# Edits to a nanobody against a Bacillota RNA-binding S4 domain-containing protein

The target was an RNA-binding S4 domain-containing protein from Bacillota, possibly a single domain of it.

Target sequence: MTAKKIEITTEYIKLDSFLKFCGAALTGGQAKEMVKSGAVKVNNEICFQRGRKLKAGDEILIETAGARYVVEKKT

Starting nanobody (numbered sequentially, without an antibody scheme): QVQLVESGGGLVQAGDSLRLSCAASGRTDSILLGGWFRQALGKEREFVAVIGLVAGRTYYTDSVKGRFTISRDNAKNTVYLQMNSLKPEDTAVYYCARDGGGPGWDPTDEGDYDYWGQGTQVTVSS

In silico complex, binder last:
Amino acid sequence: MTAKKIEITTEYIKLDSFLKFCGAALTGGQAKEMVKSGAVKVNNEICFQRGRKLKAGDEILIETAGARYVVEKKT
Amino acid sequence: QVQLVESGGGLVQAGDSLRLSCAASGRTDSILLGGWFRQALGKEREFVAVIGLVAGRTYYTDSVKGRFTISRDNAKNTVYLQMNSLKPEDTAVYYCARDGGGPGWDPTDEGDYDYWGQGTQVTVSS
Repeated sequence: MTAKKIEITTEYIKLDSFLKFCGAALTGGQAKEMVKSGAVKVNNEICFQRGRKLKAGDEILIETAGARYVVEKKT
Repeated sequence: QVQLVESGGGLVQAGDSLRLSCAASGRTDSILLGGWFRQALGKEREFVAVIGLVAGRTYYTDSVKGRFTISRDNAKNTVYLQMNSLKPEDTAVYYCARDGGGPGWDPTDEGDYDYWGQGTQVTVSS
């Protein structure tokens, strides 16, 4: 499955904000629940930190949904 | 350039079901969100439902929760709205919308959606 490229204009984006930014979560509550339940992997490791700073090249995976994203910097 | 075409509207009786379809064509690779809004005669357009096209999470306005189900078929670039237990209050023109996400995006704000269909009428008689 192909990772969805998500462009950011800042140096980083926090994980819970990223989930809303890309539409993986549609509310802040959904983003919080996804992270706290261990549903989200960053660079193939489960991440429980809502504030994890994501930078260009980071990959986000939600295996139960078959959803994979890669962070890219917009130039 | 994304074109959206709704279908499936019509005249039904209270308690009936309808399924709306929204087929997308054009450059859809950056589209992450599919939504439905509706506008009753003399009223402002209001949010109904939204789905994240990649991960499949959904969100609904309170008045349709439990009765309406939004879904998608990514192979067909189509988003659906299954409307069950229809009420006369559901009578409206239904619009599909699509967007690419981004900072500060709000699923209930029609101003946050870049692409819109032409609308399909749903009329529910008592």

All structures and binding effects described here were predicted by computation, and none was measured.

## T58→Y and G101→I

The first variant combined T58→Y in CDR2 with G101→I in CDR3. In the starting design, T58 made a backbone hydrogen bond with target Q30, and G101 grazed target F21. These edits were predicted to weaken binding greatly, so the starting design remained the parent, the best design so far and the basis for the next edits. The variant could not be placed reliably on the target. Both edits added bulk, and either may have crowded the interface.

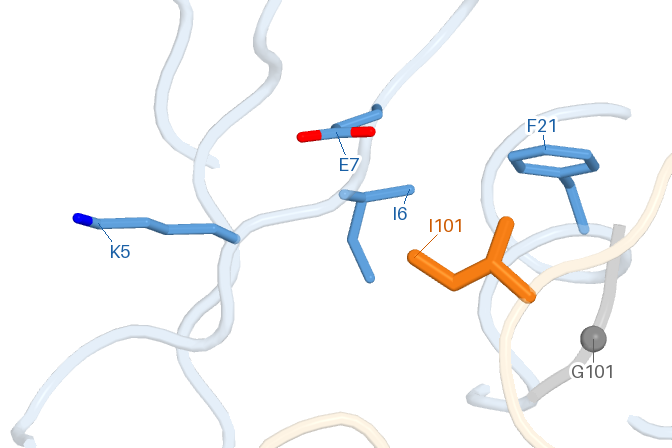
G101→I beside target K5, I6, E7 and F21, with the old side chain gray, the new one orange and target residues blue. The close-ups each come from a single predicted structure, whose polar contacts are dashed; the description keeps to bonds found in a majority of the models.

## Y59→N and P107→M

Y59→N replaced a CDR2 ring that lay against target L26 and T27, while P107→M changed a CDR3 residue that only brushed L26. Predicted affinity fell sharply, and the pair was discarded. No dependable binding geometry emerged. Small, polar asparagine would cover a leucine poorly, although losing the proline's constraint on CDR3 could also have mattered.

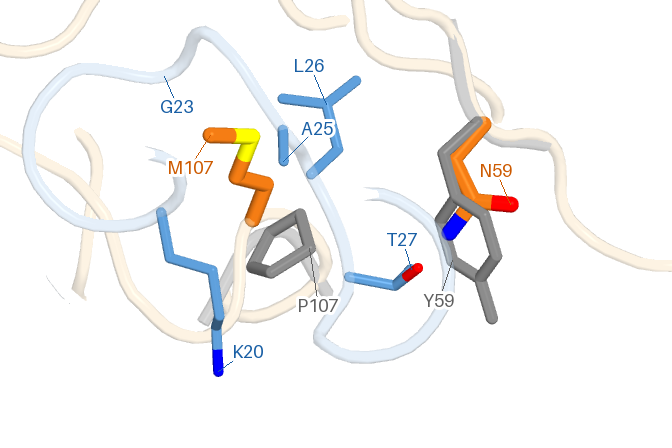
Y59→N and P107→M, laid onto the parent's pose, with target K20, G23, A25, L26 and T27.

## L33→F

L33 in CDR1 rested on target G23. Relative to the parent, L33→F was expected to bind far worse, and leucine was retained. The model left the variant's position uncertain. Because glycine has no side chain, a residue facing it lies close to the backbone, where a broad, rigid ring may have been hard to accommodate.

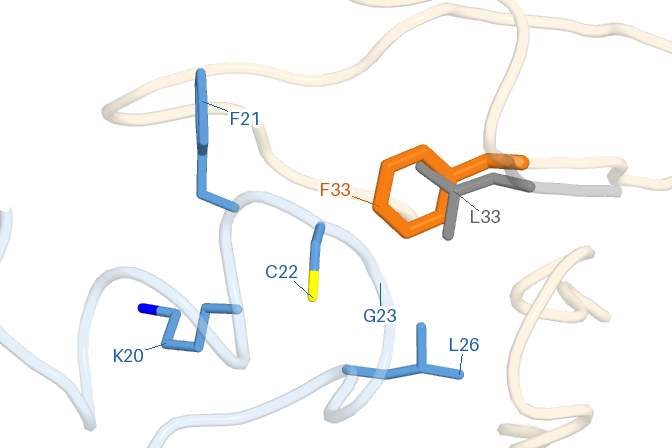
L33→F with target K20, F21, C22, G23 and L26.

## Y59→V

Y59→V exchanged the tyrosine covering target L26 and T27 for a short, branched side chain. After this edit, the computed affinity was lower, and the parent was kept. The complex was too uncertain for new contacts to be assigned. Since valine is nonpolar, the result suggested that hydrophobicity was not enough here and that tyrosine's reach or flat surface mattered.

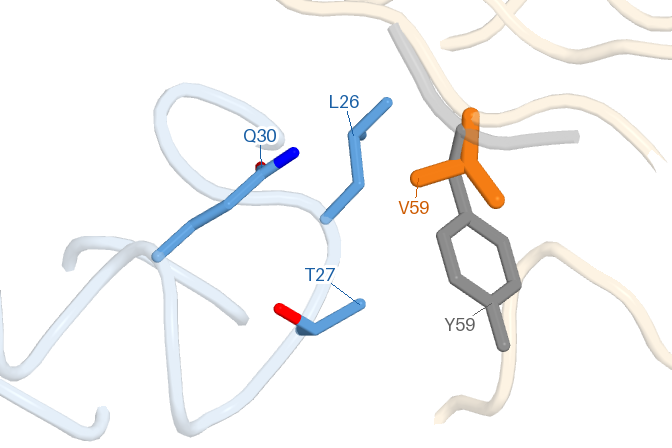
Y59→V with target L26, T27 and Q30.

## V50→I and I51→L

Binder V50 and I51, at the start of CDR2, each made marginal contact with target L26. Together, V50→I and I51→L were predicted to weaken binding severely and were not adopted. The variant had no well-defined placement. The slight original contacts did not explain so large a loss from conservative edits, though altered branching might have disturbed the base of the loop.

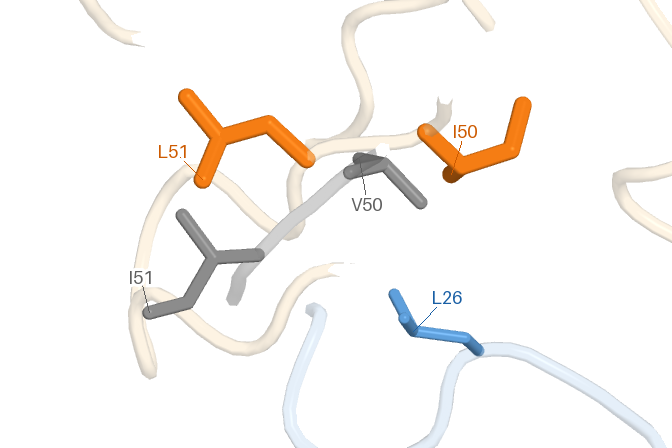
V50→I and I51→L with target L26.

## S30→T and L32→A

S30→T and L32→A both fell in CDR1, where S30 skimmed target K4 and L32 nestled against target K4, I6 and C22. Modelled affinity dropped steeply, leaving the parent unchanged. No trustworthy arrangement of the chains was found. Alanine would leave much of that largely nonpolar patch uncovered, a plausible cause that could not be separated from the threonine edit.

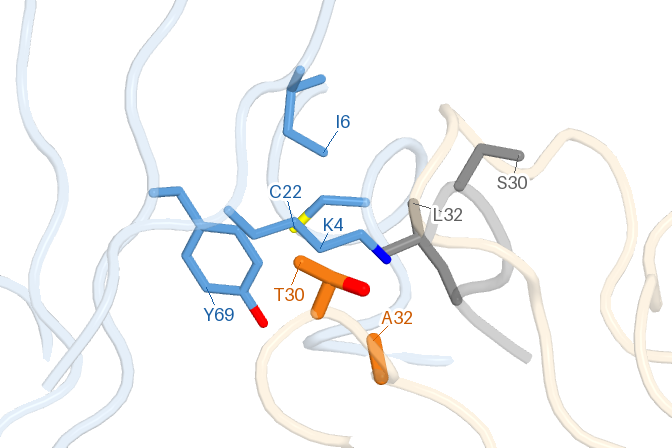
L32→A and S30→T with target K4, I6, C22 and Y69.

## G52→S

G52 in CDR2 lay in light contact with target G23 and L26. Compared with the parent, G52→S was predicted to bind much worse, so glycine stayed. How the variant would sit on the target was unresolved. There may have been no room for even a small side chain, or the loop may have needed a backbone conformation that favors glycine.

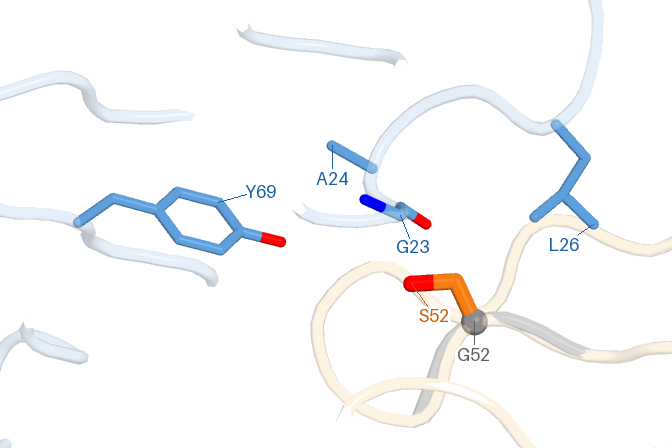
G52→S, laid onto the parent's pose, with target G23, A24, L26 and Y69.

## L32→R and W105→Y

L32→R replaced the leucine on target K4, I6 and C22, and W105→Y shrank a CDR3 ring at the edge of target L26. After these edits, the expected affinity was far lower, and neither was carried forward. The model offered no reliable complex. Arginine would bring positive charge to a nonpolar patch beside a lysine, though the smaller ring may have shared responsibility.

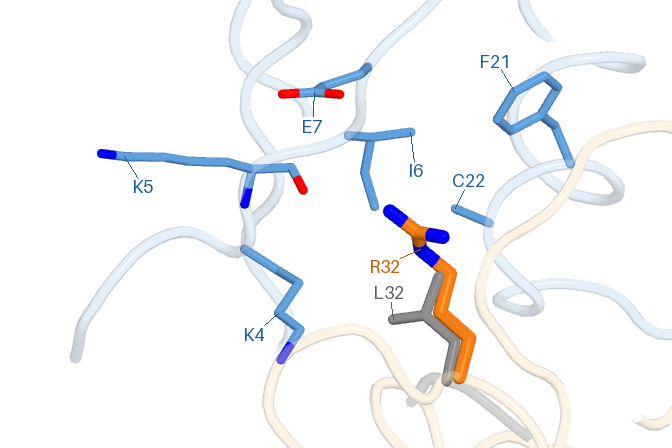
L32→R, laid onto the parent's pose, with target K4, K5, I6, E7, F21 and C22.

## L32→F and G52→D

L32→F enlarged the side chain facing target K4, I6 and C22, while G52→D put an acid where glycine had grazed target G23 and L26. The pair was predicted to weaken binding greatly and was set aside. Its contacts could not be determined. Serine alone had already been unfavorable at binder position 52, so the larger, charged aspartate could account for the loss, leaving phenylalanine's effect unknown.

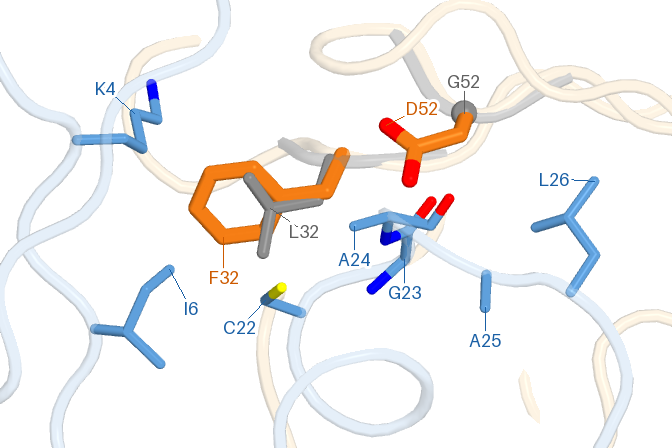
L32→F and G52→D, laid onto the parent's pose, with target K4, I6, C22, G23, A24, A25 and L26.

## L33→N and A55→N

L33→N in CDR1 and A55→N in CDR2 altered the residues lying on target G23 and A24, respectively. Computed affinity went down sharply, and the parent stood. The variant found no convincing position. Both edits placed polar amides against a surface with no polar side chains, where shedding water may have gone uncompensated.

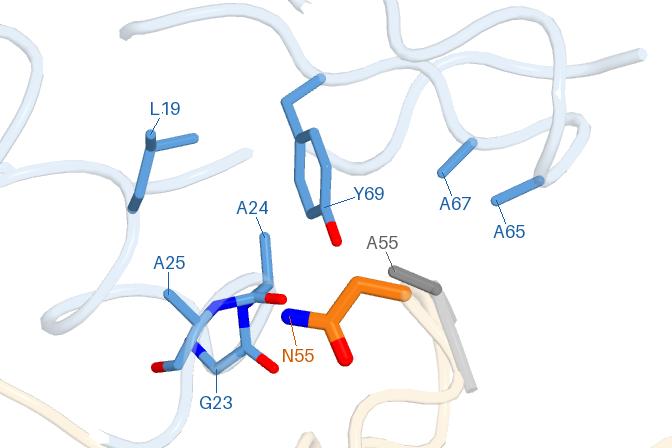
A55→N, laid onto the parent's pose, with target L19, G23, A24, A25, A65, A67 and Y69.

## R57→S

R57 in CDR2 leaned against target M34. Relative to the parent, R57→S was expected to bind better, and this variant became the new parent. Serine gave up the M34 contact, but formed a hydrogen bond to the backbone of target A24 and packed against target L26. A short side chain with a hydroxyl group probably suited this exposed stretch of loop backbone better than a long, flexible arginine.

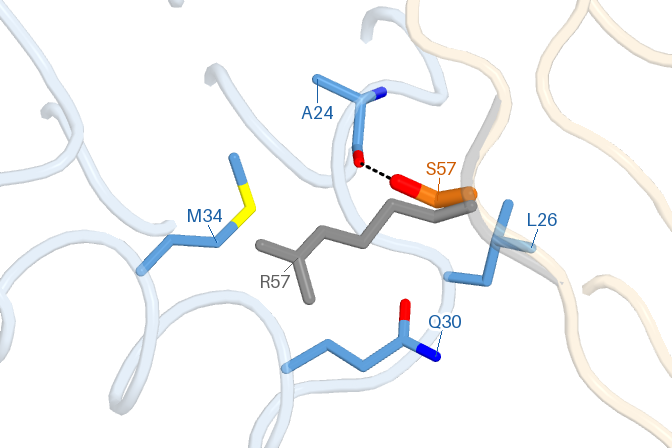
R57→S with target A24, L26, Q30 and M34.

## I51→W

I51→W introduced a large ring where the binder had only glancing contact with target L26. After this edit, the predicted affinity was far below that of the S57 parent, which was retained. No credible bound arrangement was obtained. This position usually points into the nanobody's core, so tryptophan may have distorted CDR2, consistent with the earlier loss when leucine was tried here alongside V50→I.

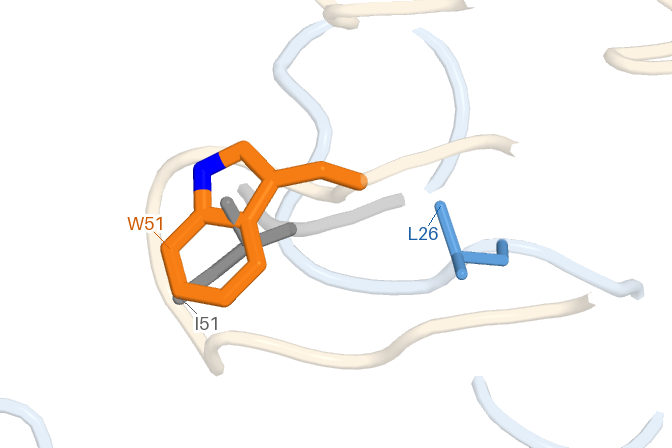
I51→W with target L26.

## G102→D

G102 in CDR3 shared a backbone-to-backbone hydrogen bond with target F21. G102→D was predicted to weaken binding and was not kept. The hydrogen bond disappeared and aspartate only brushed F21, while binder W105 gained packing against target S17 and F21. Replacing glycine probably shifted the loop, and the new tryptophan contacts apparently did not make up for the lost bond.

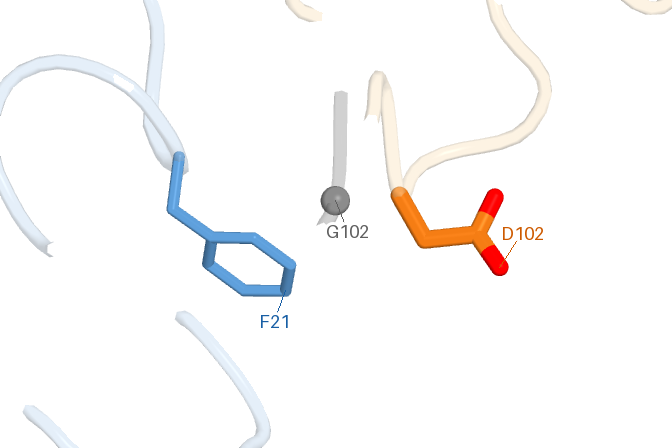
G102→D with target F21.

## I31→L and P103→S

I31→L changed a CDR1 residue with no persistent target contact, and P103→S replaced a CDR3 proline seated on target F21. Modelled affinity declined, so the parent was unchanged. L31 just reached target K4, and S103 kept only slight contact with F21. Proline's nonpolar ring suits an aromatic partner and stiffens the loop, making its loss the likelier cause, though neither edit was tested alone.

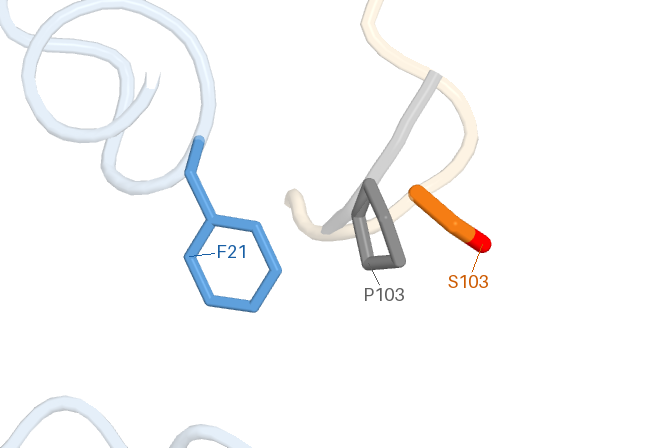
P103→S with target F21.

## D29→Y and T58→M

D29→Y in CDR1 and T58→M in CDR2 changed residues that made backbone hydrogen bonds with target K4 and Q30, respectively. Against the parent, this variant was predicted to bind far worse and was dropped. Both bonds survived, and binder W105 gained packing on target K20 and L26, so the contacts did not explain the result. Losing aspartate's charge near K4, or threonine's support for the CDR2 strand, remained possible causes.

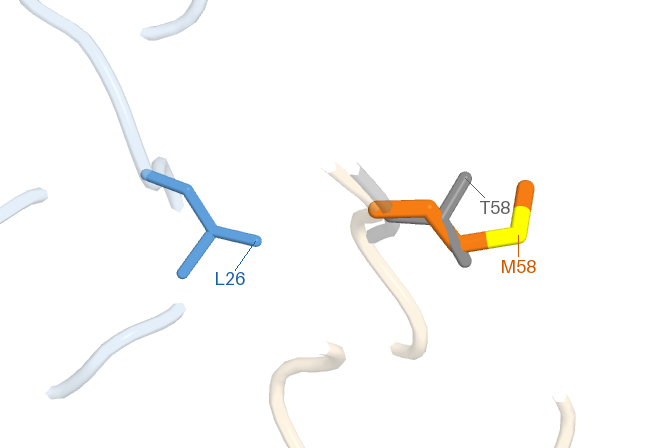
T58→M with target L26.

## L33→M and D99→S

L33→M in CDR1 was paired with D99→S in CDR3. In the current parent, L33 only skimmed target G23 and L26, and D99 had no lasting target contact. After these edits, the predicted affinity was much higher, and both were carried forward. M33 packed against target C22 and G23, and binder V50 and W105 both settled onto target L26, while S99 made no steady contact.

Flexible, unbranched methionine may have followed the target backbone more closely than leucine, phenylalanine or asparagine could. Removing the charge at position 99 might equally have helped CDR3 rearrange, so neither edit could be credited alone.

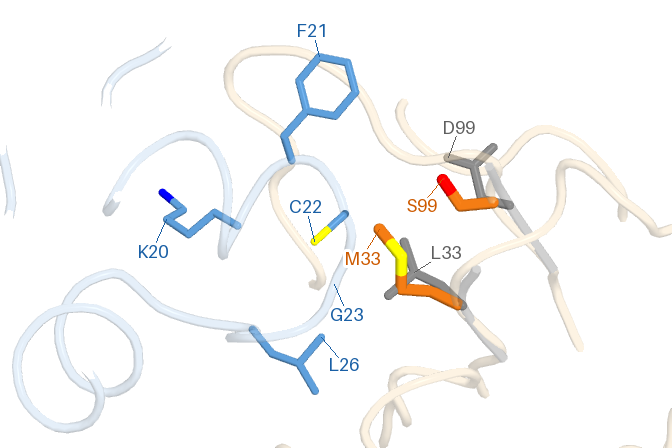
L33→M and D99→S with target K20, F21, C22, G23 and L26.

## The final design

The best design overall carried L33→M, R57→S and D99→S. It was predicted to bind far better than the starting nanobody, and its interface was modelled with confidence.

Final sequence: QVQLVESGGGLVQAGDSLRLSCAASGRTDSILMGGWFRQALGKEREFVAVIGLVAGSTYYTDSVKGRFTISRDNAKNTVYLQMNSLKPEDTAVYYCARSGGGPGWDPTDEGDYDYWGQGTQVTVSS

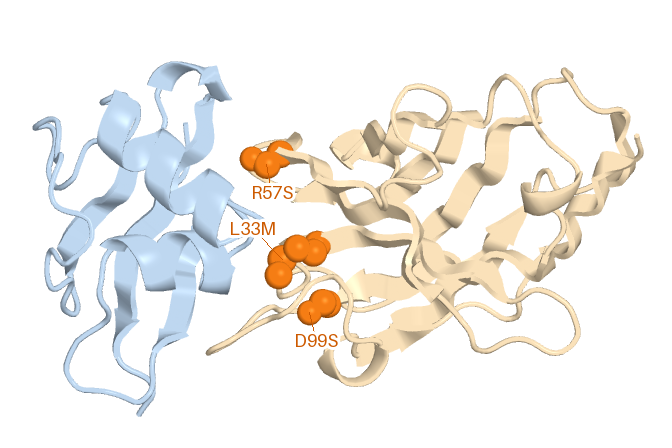
The whole final complex, with the target pale blue, the binder pale orange and side chains that differ from the start as orange spheres.

## What the target asked of a binder

The predictions favored close, mostly nonpolar packing over the target segment from F21 to T27, supported by backbone hydrogen bonds. Target L26 was central, gathering binder V50, S57, Y59 and W105. Here the preferences were for a small hydroxyl side chain at 57, able to bond to target A24, and for tyrosine over a shorter residue at 59.

In CDR1, the favored arrangement placed leucine at 32 against target K4, I6 and C22, and flexible methionine at 33 against C22 and G23, the latter tested only alongside S99. Target F21 was best served by binder G102 for the backbone bond and P103 for packing. Binder A55 covered target A24, and V54, never varied, covered A67 and Y69. Binder D29 and T58 supplied backbone bonds to target K4 and Q30, although keeping those bonds did not make larger replacements acceptable.

The predictions argued against replacing binder G52 or G102, placing large rings at 33 or 51, and shortening Y59. Less directly, from paired edits, they also disfavored polar or charged side chains at 32, 33, 55 and 103.